Researcher: The target is a glycosyl transferase from Mycobacteriales, with this sequence: MLLIGIPAYGQHDYTHAVVSDLRRERADFVIVDNRGDYPRLEDEEVITPGRNLGWAGGSNFIFRHAFANGYTHAMTLNNDTRLSPGFVAGMLDPRIPSDAGIVVPVYDDVNGHLRILSDYRGPAGNYEPKPVLRKLPFTDGCALMMTKQAWLAIGDFDERAFGRFAWGADVDLCLRARTAGFGVYATEMAYINHFGRKSATGLSRLYGARAQFRYRYGLLRYWGKEWRLLTTRTSTMPLAPPTRDAVTGSEGGPTHA

The starting minibinder is: MLEEQVVKLARRLLSPENSDLIDSYFGGFPVDVHDEELLEELAKEFMEEHPDDIEEGIEIEFS

Structure prediction before any mutation:
């Protein structure tokens, strides 16, 4: 059971567009309205924190909220996105390995993380799901789902180490997940359009420099000079038939001790 | 003083010898490490967000 949370700070036309996709998908979702001015279209749940939590703070609020309310999966989702048909079913595909801590969709953002770039680059509404999973060393945080078991084991984004703008916080979260034995995956069963980097990259030399400075500082300080070795592996696998290993897979529920 | 230390840190971390695969993740935007106004803006933002790091000193060894 997945809760999708959207941190929003203005740009309400984007948020309204992705809300229409979330309703089409019958997703459980919440808007974290950091600016306090989101104009509801209908009955969407809106949480107004009273201050700008930032991306990391808003995302961490979403994870805590979801897992306190009985969800098994929680996603932070940028408001400047559009979602493929069957998005929730794709993100929750039961063929995703049970070690999954972090799962993301593929996307069209050529200026973003190339390891999750889709061959299809058109409108999300026309995407055809593919039974392919990519095992990643790290991933982009723009549409990032955590499993409850990973969140309980490693926590969430490190706001202190990476600040409220969170450059590098997503890489750090992925490295913590992998160190604890969880997998980081991109599924080709789900796809998004992501618009923000296309316009932000075109507007400011400061944006790129800030991002590069902050992620390098944070990763060097927290993971040391060898952090690059931790970020070099990737693999692709089909979403193959479920693994029904003879080894004790039926012991999931507590029976009487 | 402390701002000058953070400017030196930013210049070192933004230098081309620190390029890596993650650069494409953040758009790979070329940075002029002699753009003093840019470096000063980065330093001021850093000092606002990492006050504890500044008081502990900023010595990061690079390979």
């Amino acid at each position: 059971m997945l809760l999708i949370g959207i941190p929003a700070y203005g740009q309400h036309d984007y948020t309204h567009a992705v809300v229409s996709d979330l309703r089409r998908e019958r997703a459980d979702f919440v808007i974290v309205d950091n600016r306090g001015d989101y104009p509801r279209l209908e009955d969407e749940e809106v949480i107004t924190p009273g201050r700008n939590l930032g991306w990391a703070g808003g995302s961490n609020f979403i994870f805590r909220h979801a897992f306190a309310n009985g969800y098994t999966h929680a996603m932070t989702l940028n408001n400047d996105t559009r979602l493929s048909p069957g998005f929730v079913a794709g993100m929750l595909d039961p063929r995703i390995p049970s070690d999954a801590g972090i799962v993301v969709p593929v996307y069209d953002d050529v200026n973003g993380h190339l390891r999750i770039l889709s061959d299809y680059r058109g409108p999300a509404g026309n995407y055809e799901p593919k039974p392919v999973l990519r095992k990643l060393p790290f991933t982009d945080g723009c549409a990032l789902m955590m499993t409850k078991q990973a969140w309980l084991a490693i926590g969430d984004f490190d706001e202190r180490a990476f600040g409220r703008f969170a450059w590098g916080a997503d890489v750090d979260l992925c490295l913590r997940a992998r160190t604890a034995g969880f997998g980081v995956y991109a599924t080709e069963m789900a796809y998004i359009n992501h618009f923000g980097r296309k316009s932000a990259t075109g507007l400011s030399r400061l944006y790129g420099a800030r991002a590069q400075f902050r992620y390098r500082y944070g990763l060097l300080r927290y993971w040391g000079k060898e952090w690059r070795l931790l970020t070099t592996r990737t693999s692709t696998m089909p979403l193959a038939p479920p693994t029904r290993d003879a080894v004790t897979g039926s012991e999931g529920g507590p029976t009487h001790a | 003083m402390l701002e000058e230390q953070v400017v030196k840190l930013a210049r070192r971390l933004l230098s081309p010898e620190n390029s890596d695969l993650i650069d494409s993740y953040f758009g790979g935007f070329p940075v002029d490490v002699h753009d003093e106004e840019l470096l000063e803006e980065l330093a001021k933002e850093f000092m606002e967000e990492h006050p504890d790091d500044i008081e502990e000193g900023i010595e990061i060894e690079f390979s």

Every structure and outcome here is a prediction, with no binding measurements behind it.

What does H50E do to the binder?

Modeller: It is expected to help. H50, in a binder loop, only grazes the target's R160, A161 and Y217, whereas glutamate forms a salt bridge with target R214. A negative charge plausibly suits this arginine-rich patch. This candidate becomes the current lead.

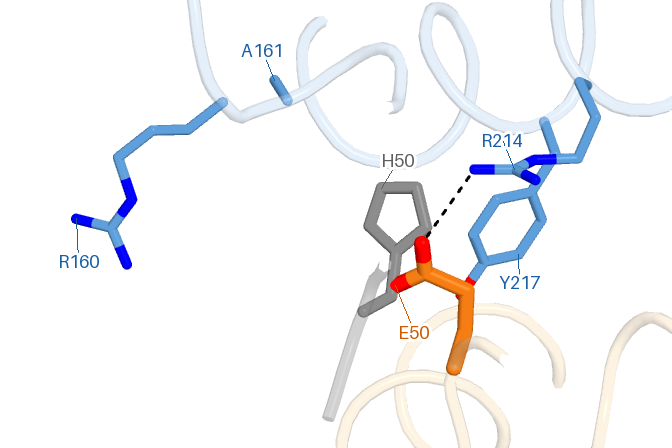
H50E beside target R160, A161, R214 and Y217, with the old side chain in gray, the new one in orange and target residues in blue. Dashes in these pictures mark polar contacts in a single prediction; some don't hold up in repeat predictions, and the text doesn't count them.

Researcher: What about L38H, in the binder's third helix?

Modeller: That should hurt badly. Leucine rests against target R205, L206 and A209, and with histidine the binder cannot be placed reliably, so there are no new contacts to interpret. A polar ring may be a poor substitute on this largely nonpolar surface. L38 stays.

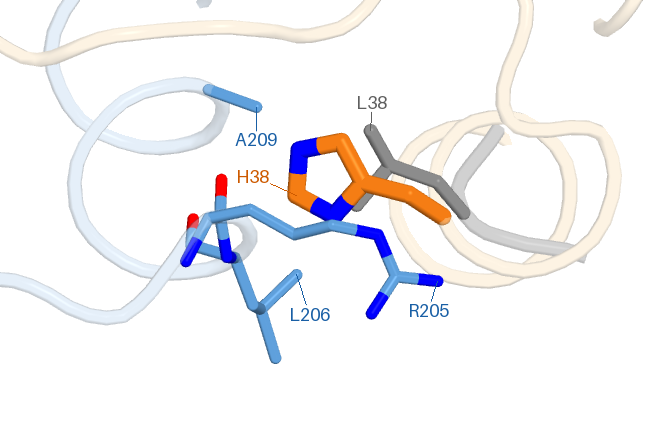
L38H, with the variant laid onto the earlier design's pose, near target R205, L206 and A209.

Researcher: How does E61W fare in the fourth helix?

Modeller: It is expected to hurt, so E61 is kept. Glutamate touches target L220 and pairs with the charge of R228. Tryptophan still meets L220 and reaches target K225, but cannot make the salt bridge. The added bulk apparently fails to repay that loss.

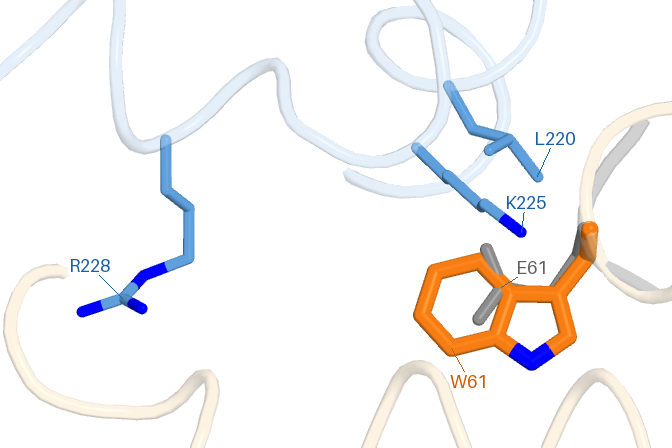
E61W with target L220, K225 and R228.

Researcher: And F46H, in the third helix?

Modeller: The prediction is that it hurts. Phenylalanine lies against target F213, R214 and Y217, while histidine keeps only the two aromatic partners. Binder I22 also loses target F138 and Y215, and binder F26 shifts its contacts. The larger, less polar ring probably fits this patch better, and it stays.

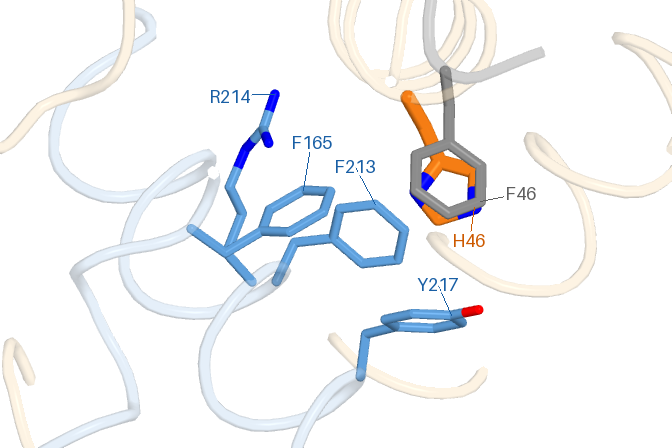
F46H among target F165, F213, R214 and Y217.

Researcher: What happens with I60P?

Modeller: This mutation is also expected to hurt and is dropped. From the fourth helix, isoleucine reaches target L220, R221 and G224. Proline holds no consistent contact, and binder D53 loses its hydrogen bonds to target Y217. Proline lacks the backbone hydrogen a helix uses, so it may distort the helix as well as remove a well-fitting side chain.

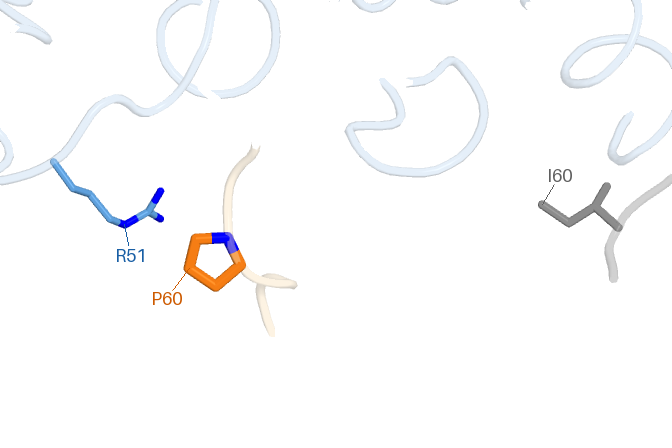
I60P, with the old binder laid onto the new pose and target R51 drawn.

Researcher: And I60F at the same position?

Modeller: It is predicted to hurt too. Phenylalanine retains target L220 and R221 and loses only G224, a small change that hardly explains the outcome. Taken with proline, it suggests that isoleucine's particular shape suits the site. The current lead keeps I60.

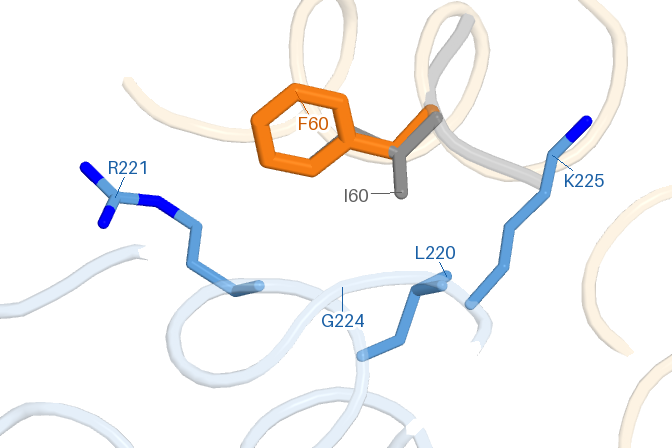
I60F near target L220, R221, G224 and K225.

Researcher: What does L21E do in the second helix?

Modeller: It should help. Leucine leans on target R228, while glutamate instead lies along target R115 and F138 and forms a salt bridge with R115. A charged partner probably makes better use of this position, although neighbouring contacts move too, including a new backbone hydrogen bond from binder E17 to target R228. The current lead is now H50E+L21E.

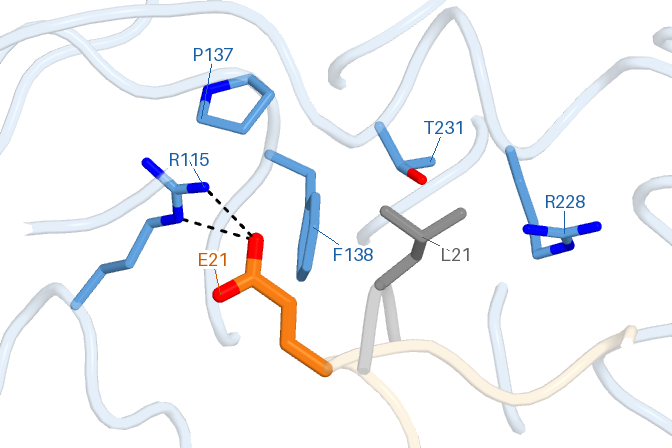
L21E with target R115, P137, F138, R228 and T231.

Researcher: How about L14W, in the first helix?

Modeller: Expect it to hurt a great deal. Leucine contacts target Q212 and F213, and tryptophan adds A209 and R216. However, the nearby binder loop rearranges, with E17 losing its hydrogen bond to target R228 and N18 no longer resting against target R216. The large ring may crowd the site despite touching more of it. L14 remains.

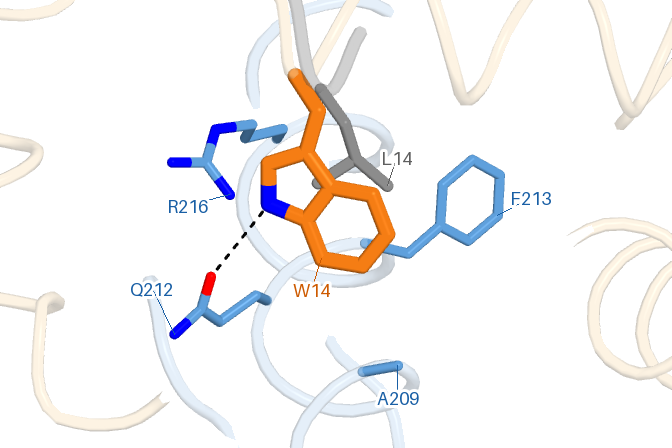
L14W beside target A209, Q212, F213 and R216.

Researcher: What is the outcome for G57V, in the fourth helix?

Modeller: This one is expected to help. Glycine scarcely reaches target Y217, L220 and R221, while valine settles against all of them. It likely fills an empty space, and replacing flexible glycine may also steady the helix. Binder L9 and L42 gain contact with target F213 as well. The current lead becomes H50E+L21E+G57V.

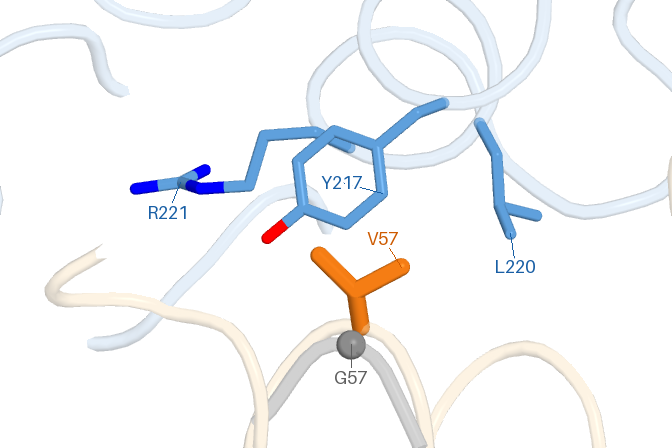
G57V facing target Y217, L220 and R221.

Researcher: And D23E, in the second helix?

Modeller: It is predicted to make little difference. Either acid touches target Q212 and forms a salt bridge with R216, and a hydrogen bond to target Y215 persists, now through the backbone. Keeping the charge and partners seems to make the extra length tolerable. The current lead retains D23.

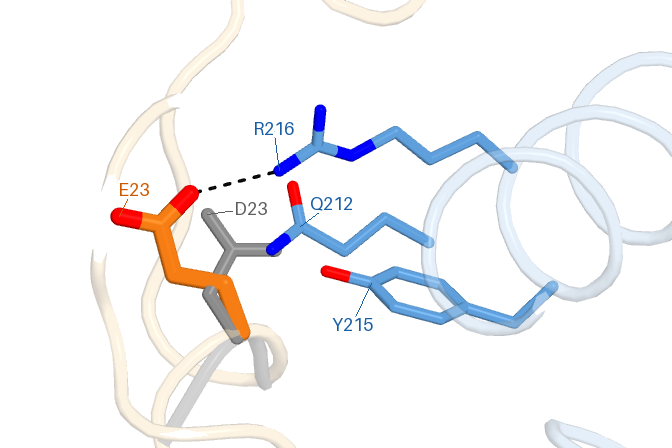
D23E with target Q212, Y215 and R216.

Researcher: What does L38K do?

Modeller: It should hurt, and it is not carried forward. Of leucine's target partners, R205, L206 and A209, lysine keeps only L206. Its positive charge may also be unwelcome beside R205. Together with the histidine candidate, this points to a preference for a nonpolar side chain here.

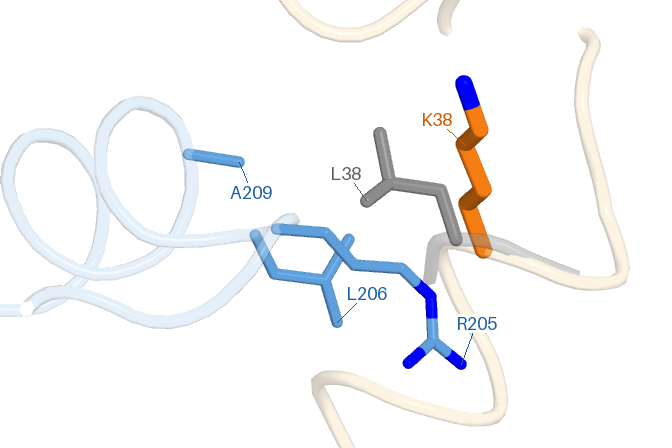
L38K near target R205, L206 and A209.

Researcher: How does L14Q compare with the current lead?

Modeller: It is expected to hurt severely. Leucine here touches target A209, Q212 and F213. Glutamine keeps F213 and hydrogen bonds to the backbone of A209, but loses Q212, while binder L13 loses target Y217. Since tryptophan also fares poorly, the site seems to need both moderate size and nonpolar character. Leucine stays.

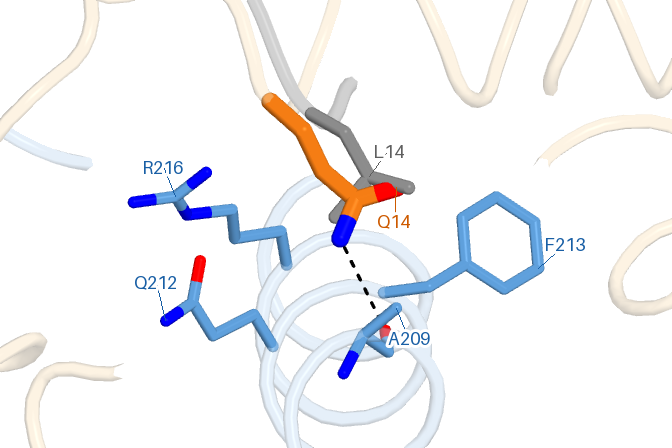
L14Q among target A209, Q212, F213 and R216.

Researcher: What about L9E, also in the first helix?

Modeller: The prediction is that it hurts greatly, so L9 is kept. Leucine sits against the rings of target F213 and Y217, whereas glutamate finds no lasting partner. Binder L13 and L14 lose contacts too. A charge probably disrupts this hydrophobic cluster, since burying an unpaired acid is costly.

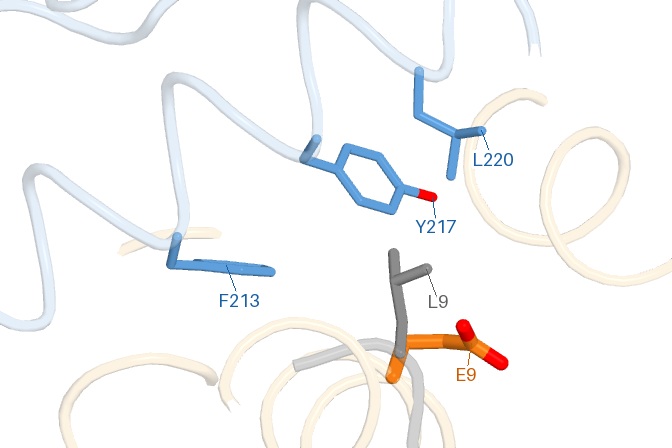
L9E with target F213, Y217 and L220.

Researcher: And I54F, in the fourth helix?

Modeller: That mutation is expected to help, and it joins the current lead. Isoleucine rests against target Y217, while the phenylalanine residue makes a backbone hydrogen bond to it, and binder L42 gains contact with target L206. The ring may adjust how the helix sits, but these contacts do not clearly explain the gain.

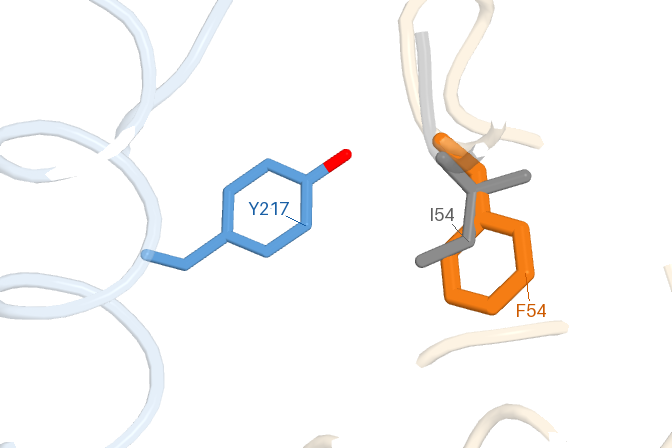
I54F beside target Y217.

Researcher: What does E17K do, in the loop after the first helix?

Modeller: No appreciable change is expected. Both residues make a backbone hydrogen bond to target R228, which probably explains why reversing the side chain's charge matters so little. E17 stays.

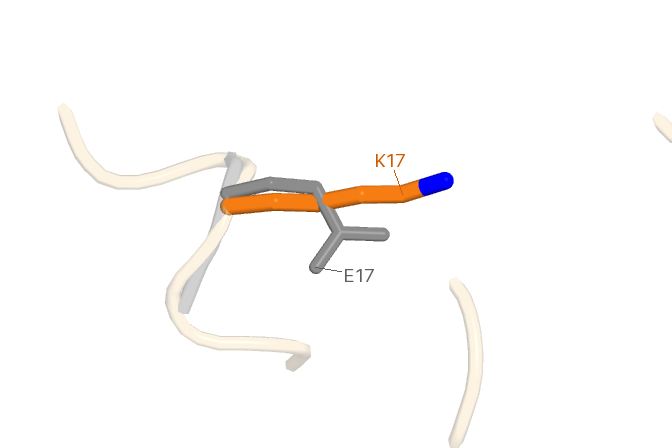
E17K, with no target residue close enough to be drawn.

Researcher: Which candidate is best overall?

Modeller: The one carrying H50E+L21E+G57V+I54F. Together these mutations are expected to help greatly relative to the start, and the interface is predicted with confidence. Its sequence is: MLEEQVVKLARRLLSPENSDEIDSYFGGFPVDVHDEELLEELAKEFMEEEPDDFEEVIEIEFS

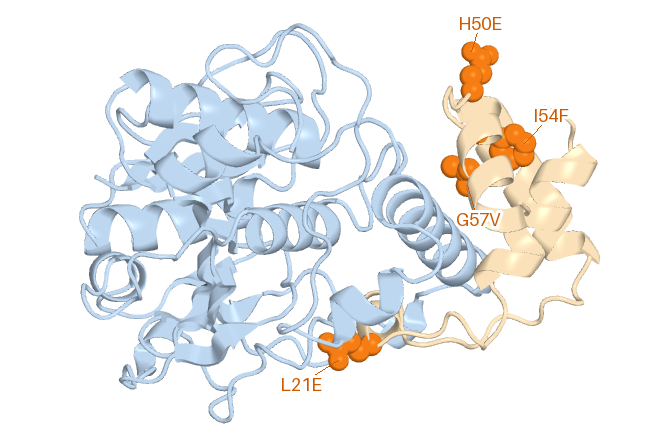
The whole final complex, with the target in pale blue, the binder in pale orange and side chains that differ from the start as orange spheres.

Researcher: What does this target want from a binder?

Modeller: The predictions favor nonpolar coverage of the target's helical face along L206, A209, F213, Y217 and L220. On the binder, that means leucines at 9, 14 and 38, phenylalanine at 46, valine at 57 and isoleucine at 60. Phenylalanine is also favored at 54, for less clear reasons. Binder L13 and L42 share this face, and I22, Y25 and F26 cover a neighbouring patch, though no candidate tests them.

Around that core, the predictions favor acids near the target's arginines: binder E21 with target R115, and either aspartate or glutamate at binder position 23 with target R216. Glutamate is also preferred at binder positions 50 and 61, although their salt bridges are absent from the final model.

They argue against polar or charged residues in the hydrophobic core, bulky rings at binder positions 14, 60 and 61, and proline at 60. An extra contact or hydrogen bond is not enough to improve predicted binding when the side chain's size or polarity suits the site poorly.